The target is a DUF2190 domain-containing protein.

Target sequence: MAKNYYQDGNTMDWHNGTTKAVLSGQPVIVGAIIGIAQHDVAVDSDGELMMTGVFVLPKVAGETWQRGARLWLTKDGKLTSSQKDGTDDNALAGTAWITTNPNDPEGRVRLGF

Starting nanobody, numbered sequentially rather than by an antibody scheme: QVQLVESGGGLAKPGGSLRLSCVATGTIYDIVVMGWYRQAPGKDRELVAEILKSGSTYYADSVKGRFTISRDDAKNAVYLQMSDLKSEDTAVYYCNILDRLLSRGYITFSSYWGQGTRVTVSS

Co-folded model of the target and the binder:
Amino acid sequence: MAKNYYQDGNTMDWHNGTTKAVLSGQPVIVGAIIGIAQHDVAVDSDGELMMTGVFVLPKVAGETWQRGARLWLTKDGKLTSSQKDGTDDNALAGTAWITTNPNDPEGRVRLGF
Amino acid sequence: QVQLVESGGGLAKPGGSLRLSCVATGTIYDIVVMGWYRQAPGKDRELVAEILKSGSTYYADSVKGRFTISRDDAKNAVYLQMSDLKSEDTAVYYCNILDRLLSRGYITFSSYWGQGTRVTVSS
């Protein structure tokens, strides 16, 4: 094990500083990336975000992408293949796990790369 | 804690009209997206229409020109005016909202679904 090893990086510790309990499965934007709440985390409490794995999240209406496309999460909480929303960057989500059609309600994303 | 109540479904004849309504109640912060989805027997749920907080809309090609989505943010409500109904429109219709909480450097999202309201179009 390298001397500078910290952890495997499959989860990220985070503090729920919001005003509401964050439920298992909810996406959380943290800086420029996203994680998925592993368990319910009460207000002002510590928990874990999943940083790897394949998750089902809402998709931007009308978009299509092929399996393997890079995906971001919009400020509205939807998966997109667009890195930018106007002048702002969308948060990095990961890689498309399945090809999507325009009216699919959801996409599947592998978090990270 | 958040509940969506759909109404306005029922039986219609081809060429007829129906208006669906969905009202969200409970602890809501910022509804960024409201939409209508449908699921016909034996088929996957599909997006019918959605409306952003900006007022921008999207319609599935199969309903474009026949259906109109609107929202009333004061009531936390979303509506679907369906006109020129066809047998292919027969499905259970679900409303969906995406609520955003932006707090102290974190952004998180909660998705809520209604129970569904049945629309049947037959002669």
């Amino acid at each position: 094990m390298a001397k500078n090893y910290y952890q495997d990086g499959n989860t990220m510790d985070w503090h729920n500083g919001t005003t509401k309990a964050v439920l298992s499965g909810q996406p959380v934007i943290v800086g420029a990336i996203i994680g998925i709440a592993q368990h319910d985390v009460a207000v002002d409490s510590d928990g874990e975000l999943m940083m790897t794995g394949v998750f089902v999240l809402p998709k931007v209406a009308g978009e299509t992408w092929q399996r393997g496309a890079r995906l971001w999460l919009t400020k509205d909480g939807k998966l997109t293949s667009s890195q930018k929303d106007g002048t702002d960057d969308n948060a990095l989500a990961g890689t498309a796990w399945i090809t999507t059609n325009p009216n699919d309600p959801e996409g599947r994303v592998r978090l990270g790369f | 804690q958040v509940q969506l109540v759909e109404s306005g479904g029922g039986l219609a004849k081809p060429g007829g009209s129906l208006r669906l309504s969905c009202v969200a109640t409970g602890t809501i912060y910022d509804i960024v997206v409201m939409g209508w989805y449908r699921q016909a027997p034996g088929k996957d749920r599909e997006l019918v229409a959605e409306i952003l907080k900006s007022g921008s809309t999207y319609y599935a090609d199969s309903v474009k020109g026949r259906f109109t989505i609107s929202r009333d943010d004061a009531k936390n409500a979303v509506y679907l005016q369906m006109s020129d109904l066809k047998s292919e429109d027969t499905a259970v219709y679900y409303c969906n909202i995406l609520d955003r909480l932006l707090s102290r450097g974190y952004i998180t999202f909660s998705s809520y679904w209604g129970q569904g309201t049945r629309v049947t179009v037959s002669s």

All structures and binding effects described here were computed, and none was measured.

## Mutant 1: G105E and F109L

G105E and F109L, both in CDR3, gave weaker predicted binding than the starting design, which remained the running best. Binder Phe109 had lain against target Pro27, Ile29, Leu73 and the stretch from Lys75 to Gly77. Leucine kept much of this but no longer reached Leu73 or Lys75, while Glu105, like the glycine before it, only grazed target Ile29. The smaller side chain probably covered the patch less well, and new polar contacts with target Thr19 and Lys20 did not compensate.

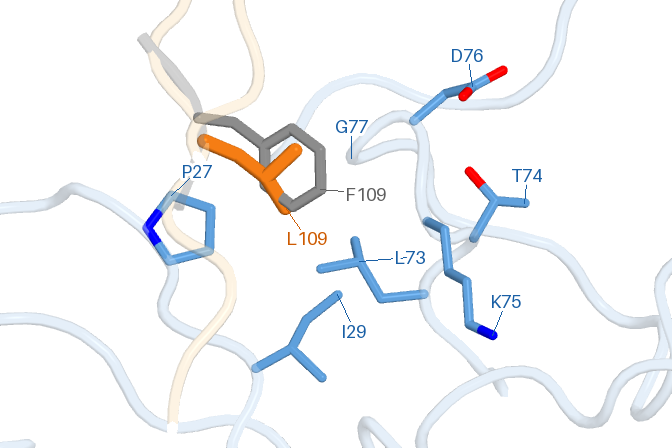
F109L is shown with the old side chain in gray, the new one in orange and target residues, including Pro27, Ile29 and Leu73, in blue. In every panel, a dashed line is a polar contact in that particular model; a bond that most other predictions lack is treated as absent in the text.

## Mutant 2: L98I and I107Y

Predicted binding was stronger with the CDR3 mutations L98I and I107Y, and both were carried forward. Tyr107 preserved the main-chain hydrogen bond and packing with target Ile29 and also reached target Lys75, whose long aliphatic stem can suit an aromatic ring. Ile98 stayed against target Lys78 and traded Gly77 for Pro58, while binder Thr108 picked up target Val22. Broader packing plausibly explains the gain, though neither mutation was tested alone.

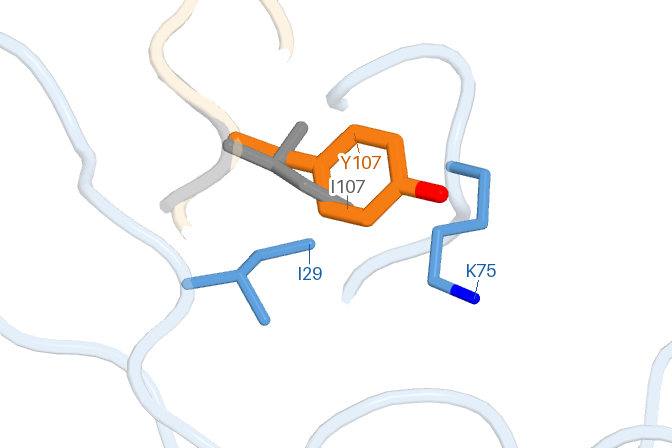
I107Y is shown beside target Ile29 and Lys75.

## Mutant 3: E50Y and L101V

Combining E50Y in CDR2 with L101V in CDR3 made predicted binding far weaker. In the running best, Glu50 formed a salt bridge with target Lys78, and Leu101 rested on target Lys20. The mutant could not be placed reliably, so its contacts are unknown. Replacing a charge partner with a bulky neutral ring is a likely cost, although the shorter valine may have contributed.

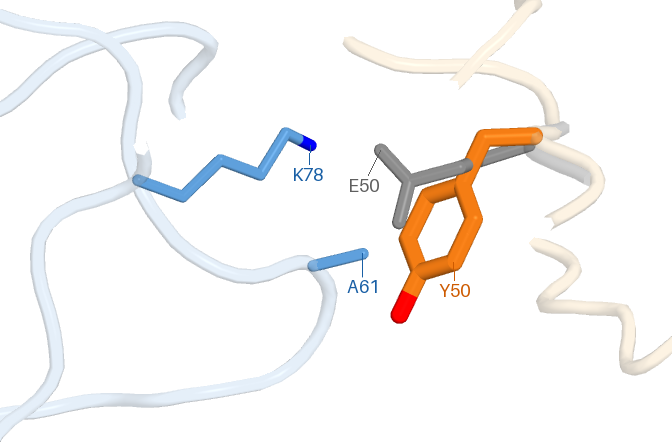
E50Y is laid onto the earlier design's pose, near target Ala61 and Lys78.

## Mutant 4: Y58T and L101T

Y58T in CDR2 and L101T in CDR3 weakened predicted binding sharply. Tyr58 had covered target Ala61 and Gly62 and hydrogen-bonded to Asn103, whereas Thr58 merely brushed target Ala42 and Val43. Thr101 lost the leucine's contact with target Lys20, and binder Tyr106 came away from target Trp14. Threonine was probably too short to stand in at one or both positions.

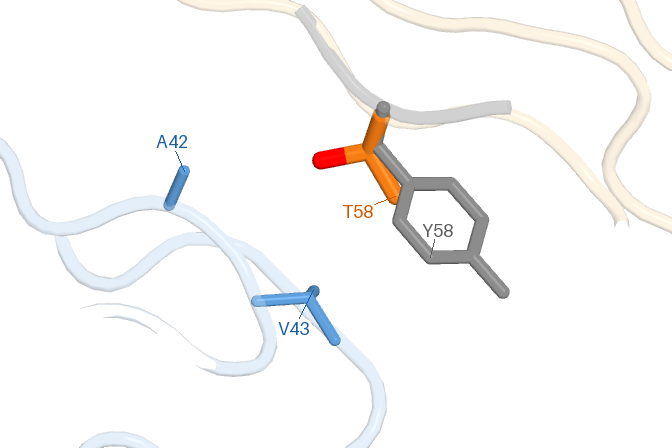
Y58T is shown near target Ala42 and Val43, with the old binder laid onto the new pose.

## Mutant 5: L52F and S110F

With L52F in CDR2 and S110F in CDR3, predicted binding was weaker. Phe52 settled against target Asp76, which leucine had hardly reached. Phe110 leaned on target Lys20 and Gln26 but gave up the serine's hydrogen bond to Gln26. These polar target residues may be better served by a hydrogen-bonding partner than by added hydrophobic bulk.

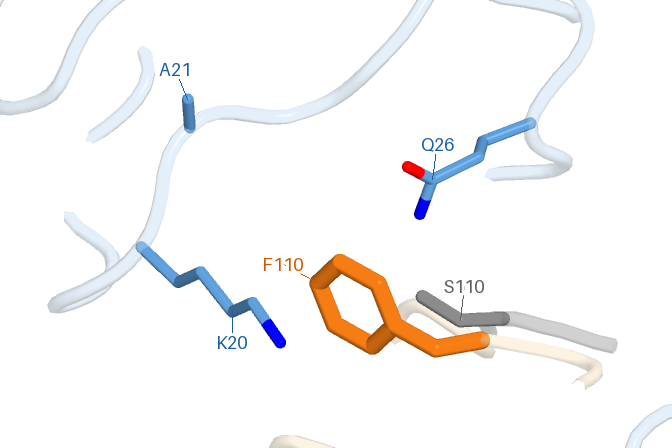
S110F is shown with target Lys20, Ala21 and Gln26.

## Mutant 6: V32P and Y107P

V32P in CDR1 and Y107P in CDR3 led to much weaker predicted binding. The nanobody adopted a different pose, with residue 32 moving from target Asp76 to Leu23, and residue 107 from target Ile29 and Lys75 to Gly25. Proline has no amide hydrogen and restricts the backbone, so at 107 it may have prevented main-chain pairing with the target strand carrying Ile29.

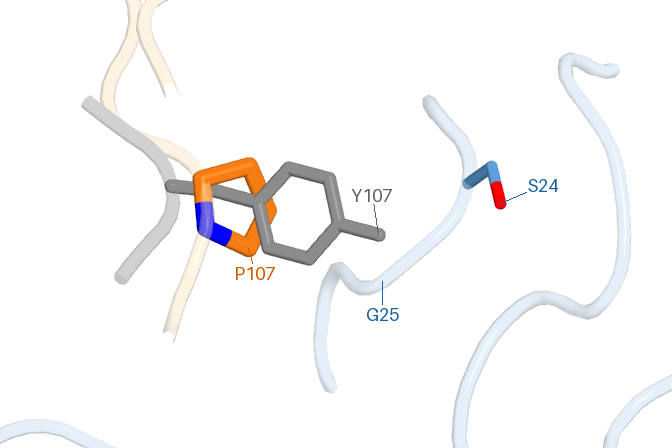
Y107P is shown near target Ser24 and Gly25, with the old binder superimposed on the new pose.

## Mutant 7: I98Y and Y106D

Predicted binding became far weaker when CDR3 carried I98Y and Y106D. Tyr106 had lain across target Trp14, Val28 and Val30. Asp106 still touched Val30 and hydrogen-bonded to Trp14, but a small carboxylate is probably a poor cover for such a hydrophobic surface. Tyr98 gained a hydrogen bond to the backbone of target Gly77 while leaving Lys78. The contacts of binder Tyr107 with target Lys75 and binder Thr108 with target Val22 also disappeared.

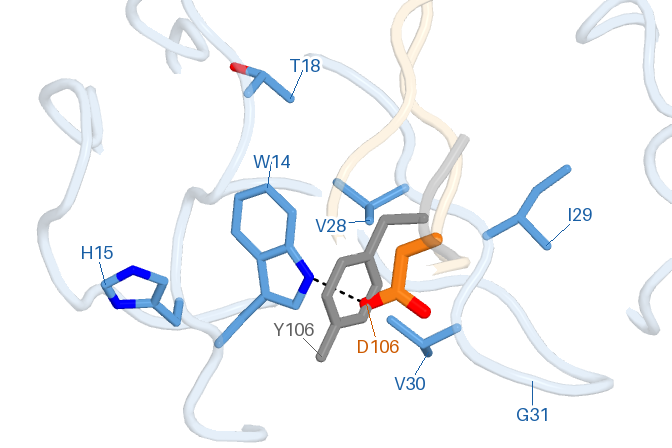
Y106D is shown among target residues including Trp14, Val28 and Val30.

## Mutant 8: Y106R and Y107V

The adjacent CDR3 mutations Y106R and Y107V greatly weakened predicted binding. No dependable pose emerged, so only the old contacts offer an explanation. Arginine would bring a charge to the hydrophobic patch around target Trp14, and valine would probably fall short of target Lys75, which Tyr107 had reached.

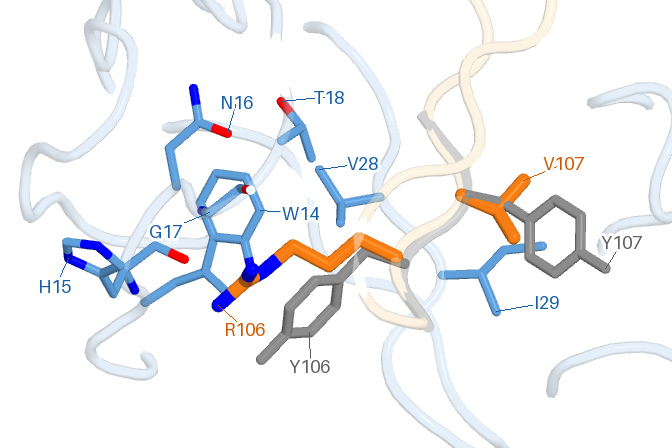
Y106R and Y107V are laid onto the earlier design's pose, near target Trp14, Val28 and Ile29.

## Mutant 9: Y58F and R100Y

Y58F in CDR2, paired with R100Y in CDR3, left predicted binding much weaker. The mutations removed the Tyr58 hydroxyl and the Arg100 guanidinium, the groups suited to the earlier hydrogen bonds with target Asn103 and the backbone of target Lys75, respectively. Losing these polar anchors together may have been the cause, but the modelled complex was too uncertain to interpret.

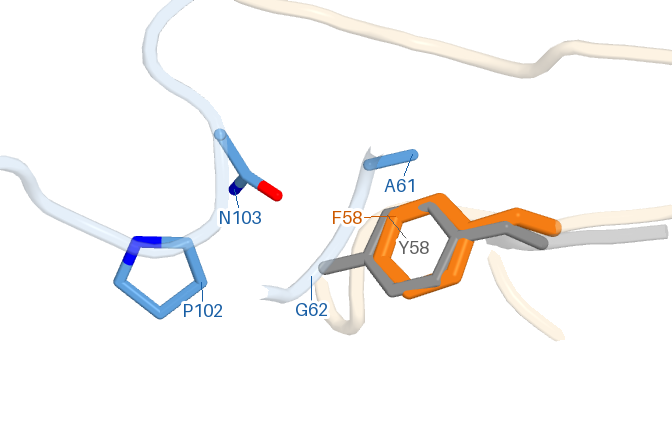
Y58F is shown with target Ala61, Gly62, Pro102 and Asn103.

## Mutant 10: Y107W and F109Y

Far weaker predicted binding followed from Y107W and F109Y in CDR3. The nanobody sat differently, with Trp107 skimming target Ser24 and Gly25 and Tyr109 lying on target Leu23 and Gln26. Their main-chain hydrogen bonds to target Ile29 and Pro27 were gone. Aromatic character alone was apparently insufficient, and the larger indole or the added hydroxyl may not have fitted the original arrangement.

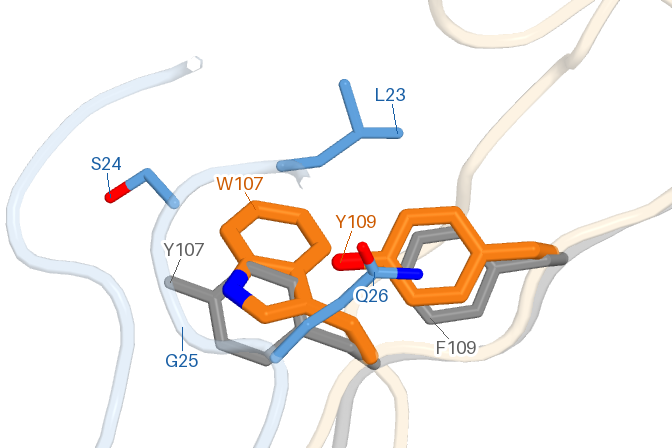
F109Y and Y107W are shown near target Leu23 to Gln26, with the old binder laid onto the new pose.

## Mutant 11: Y58F and F109I

The mutant bearing Y58F in CDR2 and F109I in CDR3 was predicted to bind far more weakly. The pose shifted, neither new residue held a stable target contact, and binder Tyr106 lost target Val30. A short, beta-branched isoleucine probably could not replace the broad ring of Phe109, though the missing hydroxyl at 58 may share the blame.

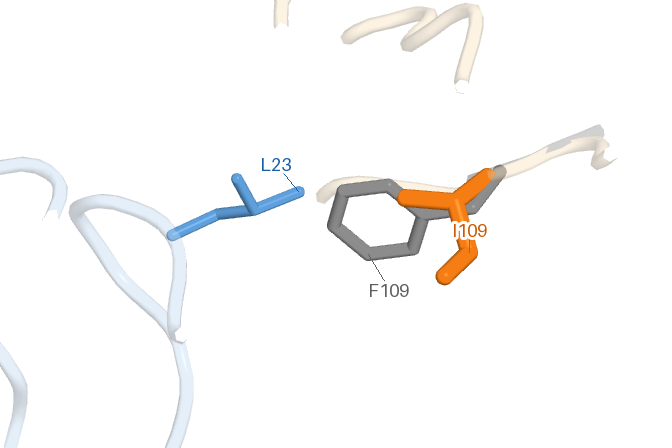
F109I is shown near target Leu23, with the old binder superimposed on the new pose.

## Mutant 12: Y58F and L101I

Y58F in CDR2 together with L101I in CDR3 weakened predicted binding. Phe58 still covered target Ala61 and Gly62 but had no hydrogen bond to Asn103. Ile101 kept target Lys20 and added Thr18, and CDR3 gained hydrogen bonds elsewhere, although binder Arg104 left target Gly17. Every mutant lacking Tyr58 fared worse, which suggests that its bond to Asn103 matters, even though it was never changed alone.

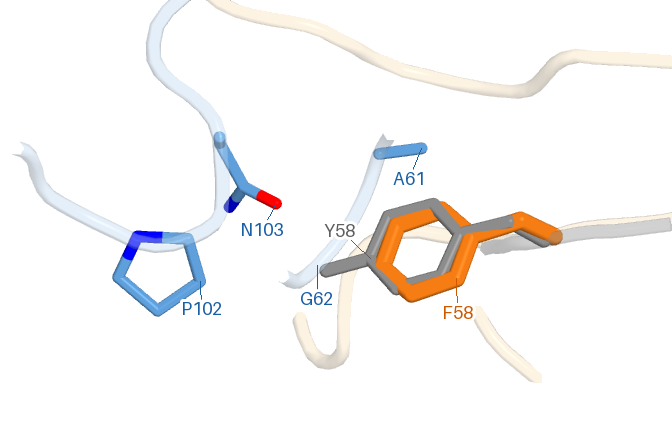
Y58F is shown beside target Ala61, Gly62, Pro102 and Asn103.

## Mutant 13: Y29D and T108V

Y29D in CDR1 and T108V in CDR3 strengthened predicted binding, and this mutant replaced mutant 2 as the running best. Tyr29 had simply rested against target Lys20, whereas Asp29 kept that contact and added a salt bridge. Val108 retained the threonine's packing with target Val22 and Val28 and extended it to Gln26. Binder Tyr112 lost its hydrogen bond to Lys20. Either the charge pairing or the exchange of a hydroxyl for a methyl beside the target valines could account for the gain.

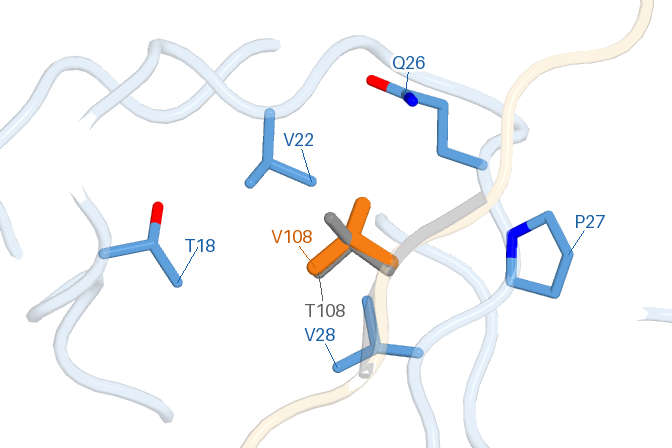
T108V is shown among target residues including Val22, Gln26 and Val28.

## Mutant 14: R100W and V108F

Against the new running best, R100W and V108F in CDR3 gave much weaker predicted binding. Trp100 found no lasting partner to replace the arginine's hydrogen bond to the backbone of target Lys75. Phe108 kept target Val22 and Val28 but left Gln26 for Thr18 and Lys20. The lost hydrogen bond, or a ring too large for a site that accommodated threonine and valine, may have outweighed the added packing.

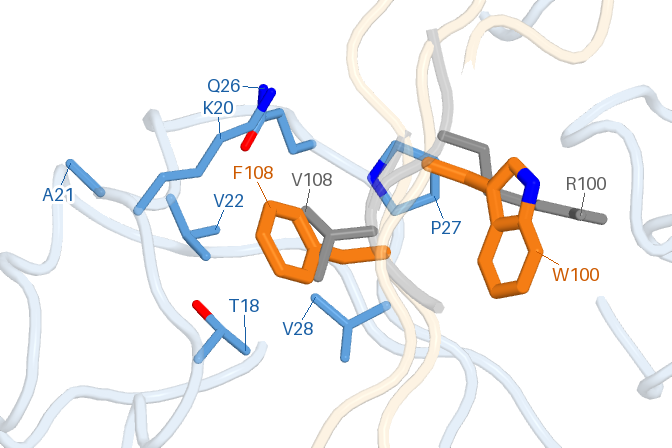
V108F and R100W are shown with target residues including Thr18, Lys20, Val22 and Val28.

## Mutant 15: T27W and R104T

Predicted binding was essentially unchanged by T27W in CDR1 and R104T in CDR3, so neither was kept. Trp27 lay against target Lys20 and made a backbone hydrogen bond to it, where threonine had only brushed it. Arg104 had scarcely touched target Gly17, and Thr104 made no persistent contact. Gains and losses elsewhere may have cancelled: binder Asp99 gained a salt bridge with Lys20, for example, while binder Ser103 lost its hydrogen bond to target Thr19.

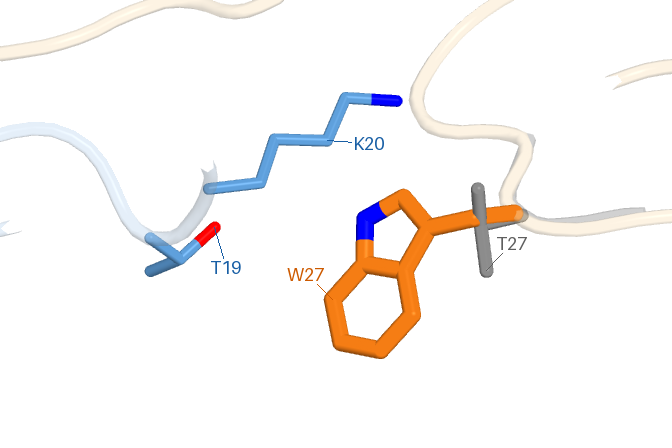
T27W is shown beside target Thr19 and Lys20.

## Mutant 16: S103A and F109E

With S103A and F109E in CDR3, predicted binding was far weaker, and the nanobody had no trustworthy placement. Ser103 had touched target Thr18 and hydrogen-bonded to the backbone of Thr19, which an alanine side chain cannot do. Glutamate at 109 would put a charge against target Pro27, Ile29 and Leu73, close to the acidic Asp76. That seems the likelier cost, although the two effects were not separated.

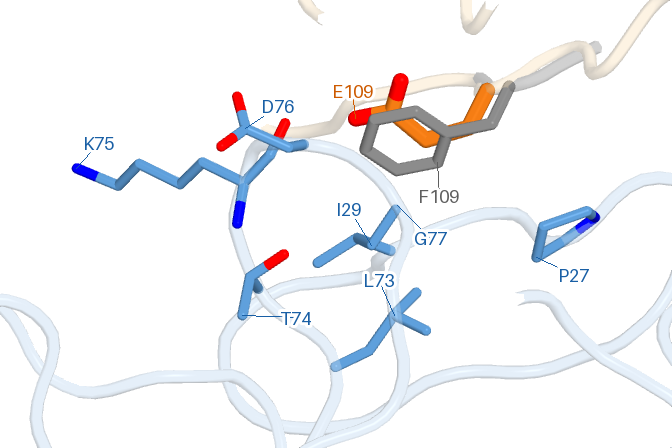
F109E is shown among target residues including Pro27, Ile29, Leu73 and Asp76.

## The final design

The best design overall was mutant 13, which carried Y29D, L98I, I107Y and T108V and was predicted to bind far more strongly than the starting nanobody.

Final sequence: QVQLVESGGGLAKPGGSLRLSCVATGTIDDIVVMGWYRQAPGKDRELVAEILKSGSTYYADSVKGRFTISRDDAKNAVYLQMSDLKSEDTAVYYCNIIDRLLSRGYYVFSSYWGQGTRVTVSS

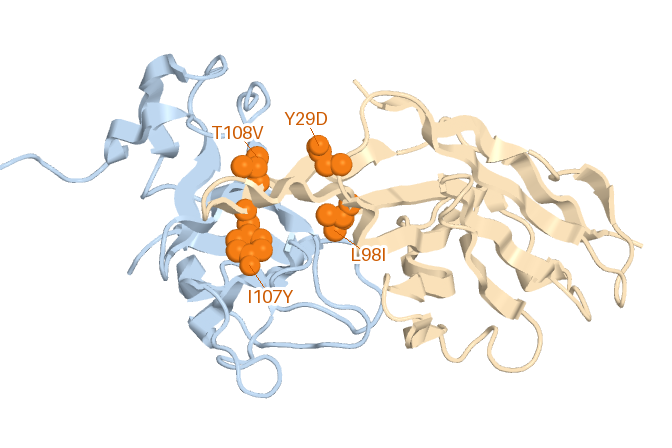
The whole final complex is shown with the target in pale blue, the binder in pale orange and the side chains that differ from the start as orange spheres.

## What the predictions favor

The predictions favor a CDR3 that runs along the target strand from Gln26 to Val30, held by main-chain hydrogen bonds from binder positions 107 and 109. The preferred side chains were tyrosine at 106 over target Trp14 and Val30, tyrosine at 107 reaching target Lys75, a compact valine at 108, and phenylalanine at 109 across target Pro27, Ile29 and Leu73. Isoleucine suited position 98, against target Pro58 and Lys78.

Around this core, the models favor matched polar partners: acidic residues at binder positions 29 and 50 for target Lys20 and Lys78, and hydrogen bonds from binder Tyr58, Arg100 and Ser110 to target Asn103, Lys75 and Gln26, respectively.

Because mutations always came in pairs, each preference is an inference. On that evidence, the predictions argue against charge at 106 or 109, proline at 107, large rings at 98 or 108, even conservative replacement of Phe109, and trading the polar contacts at 50, 58, 100 or 110 for hydrophobic surface.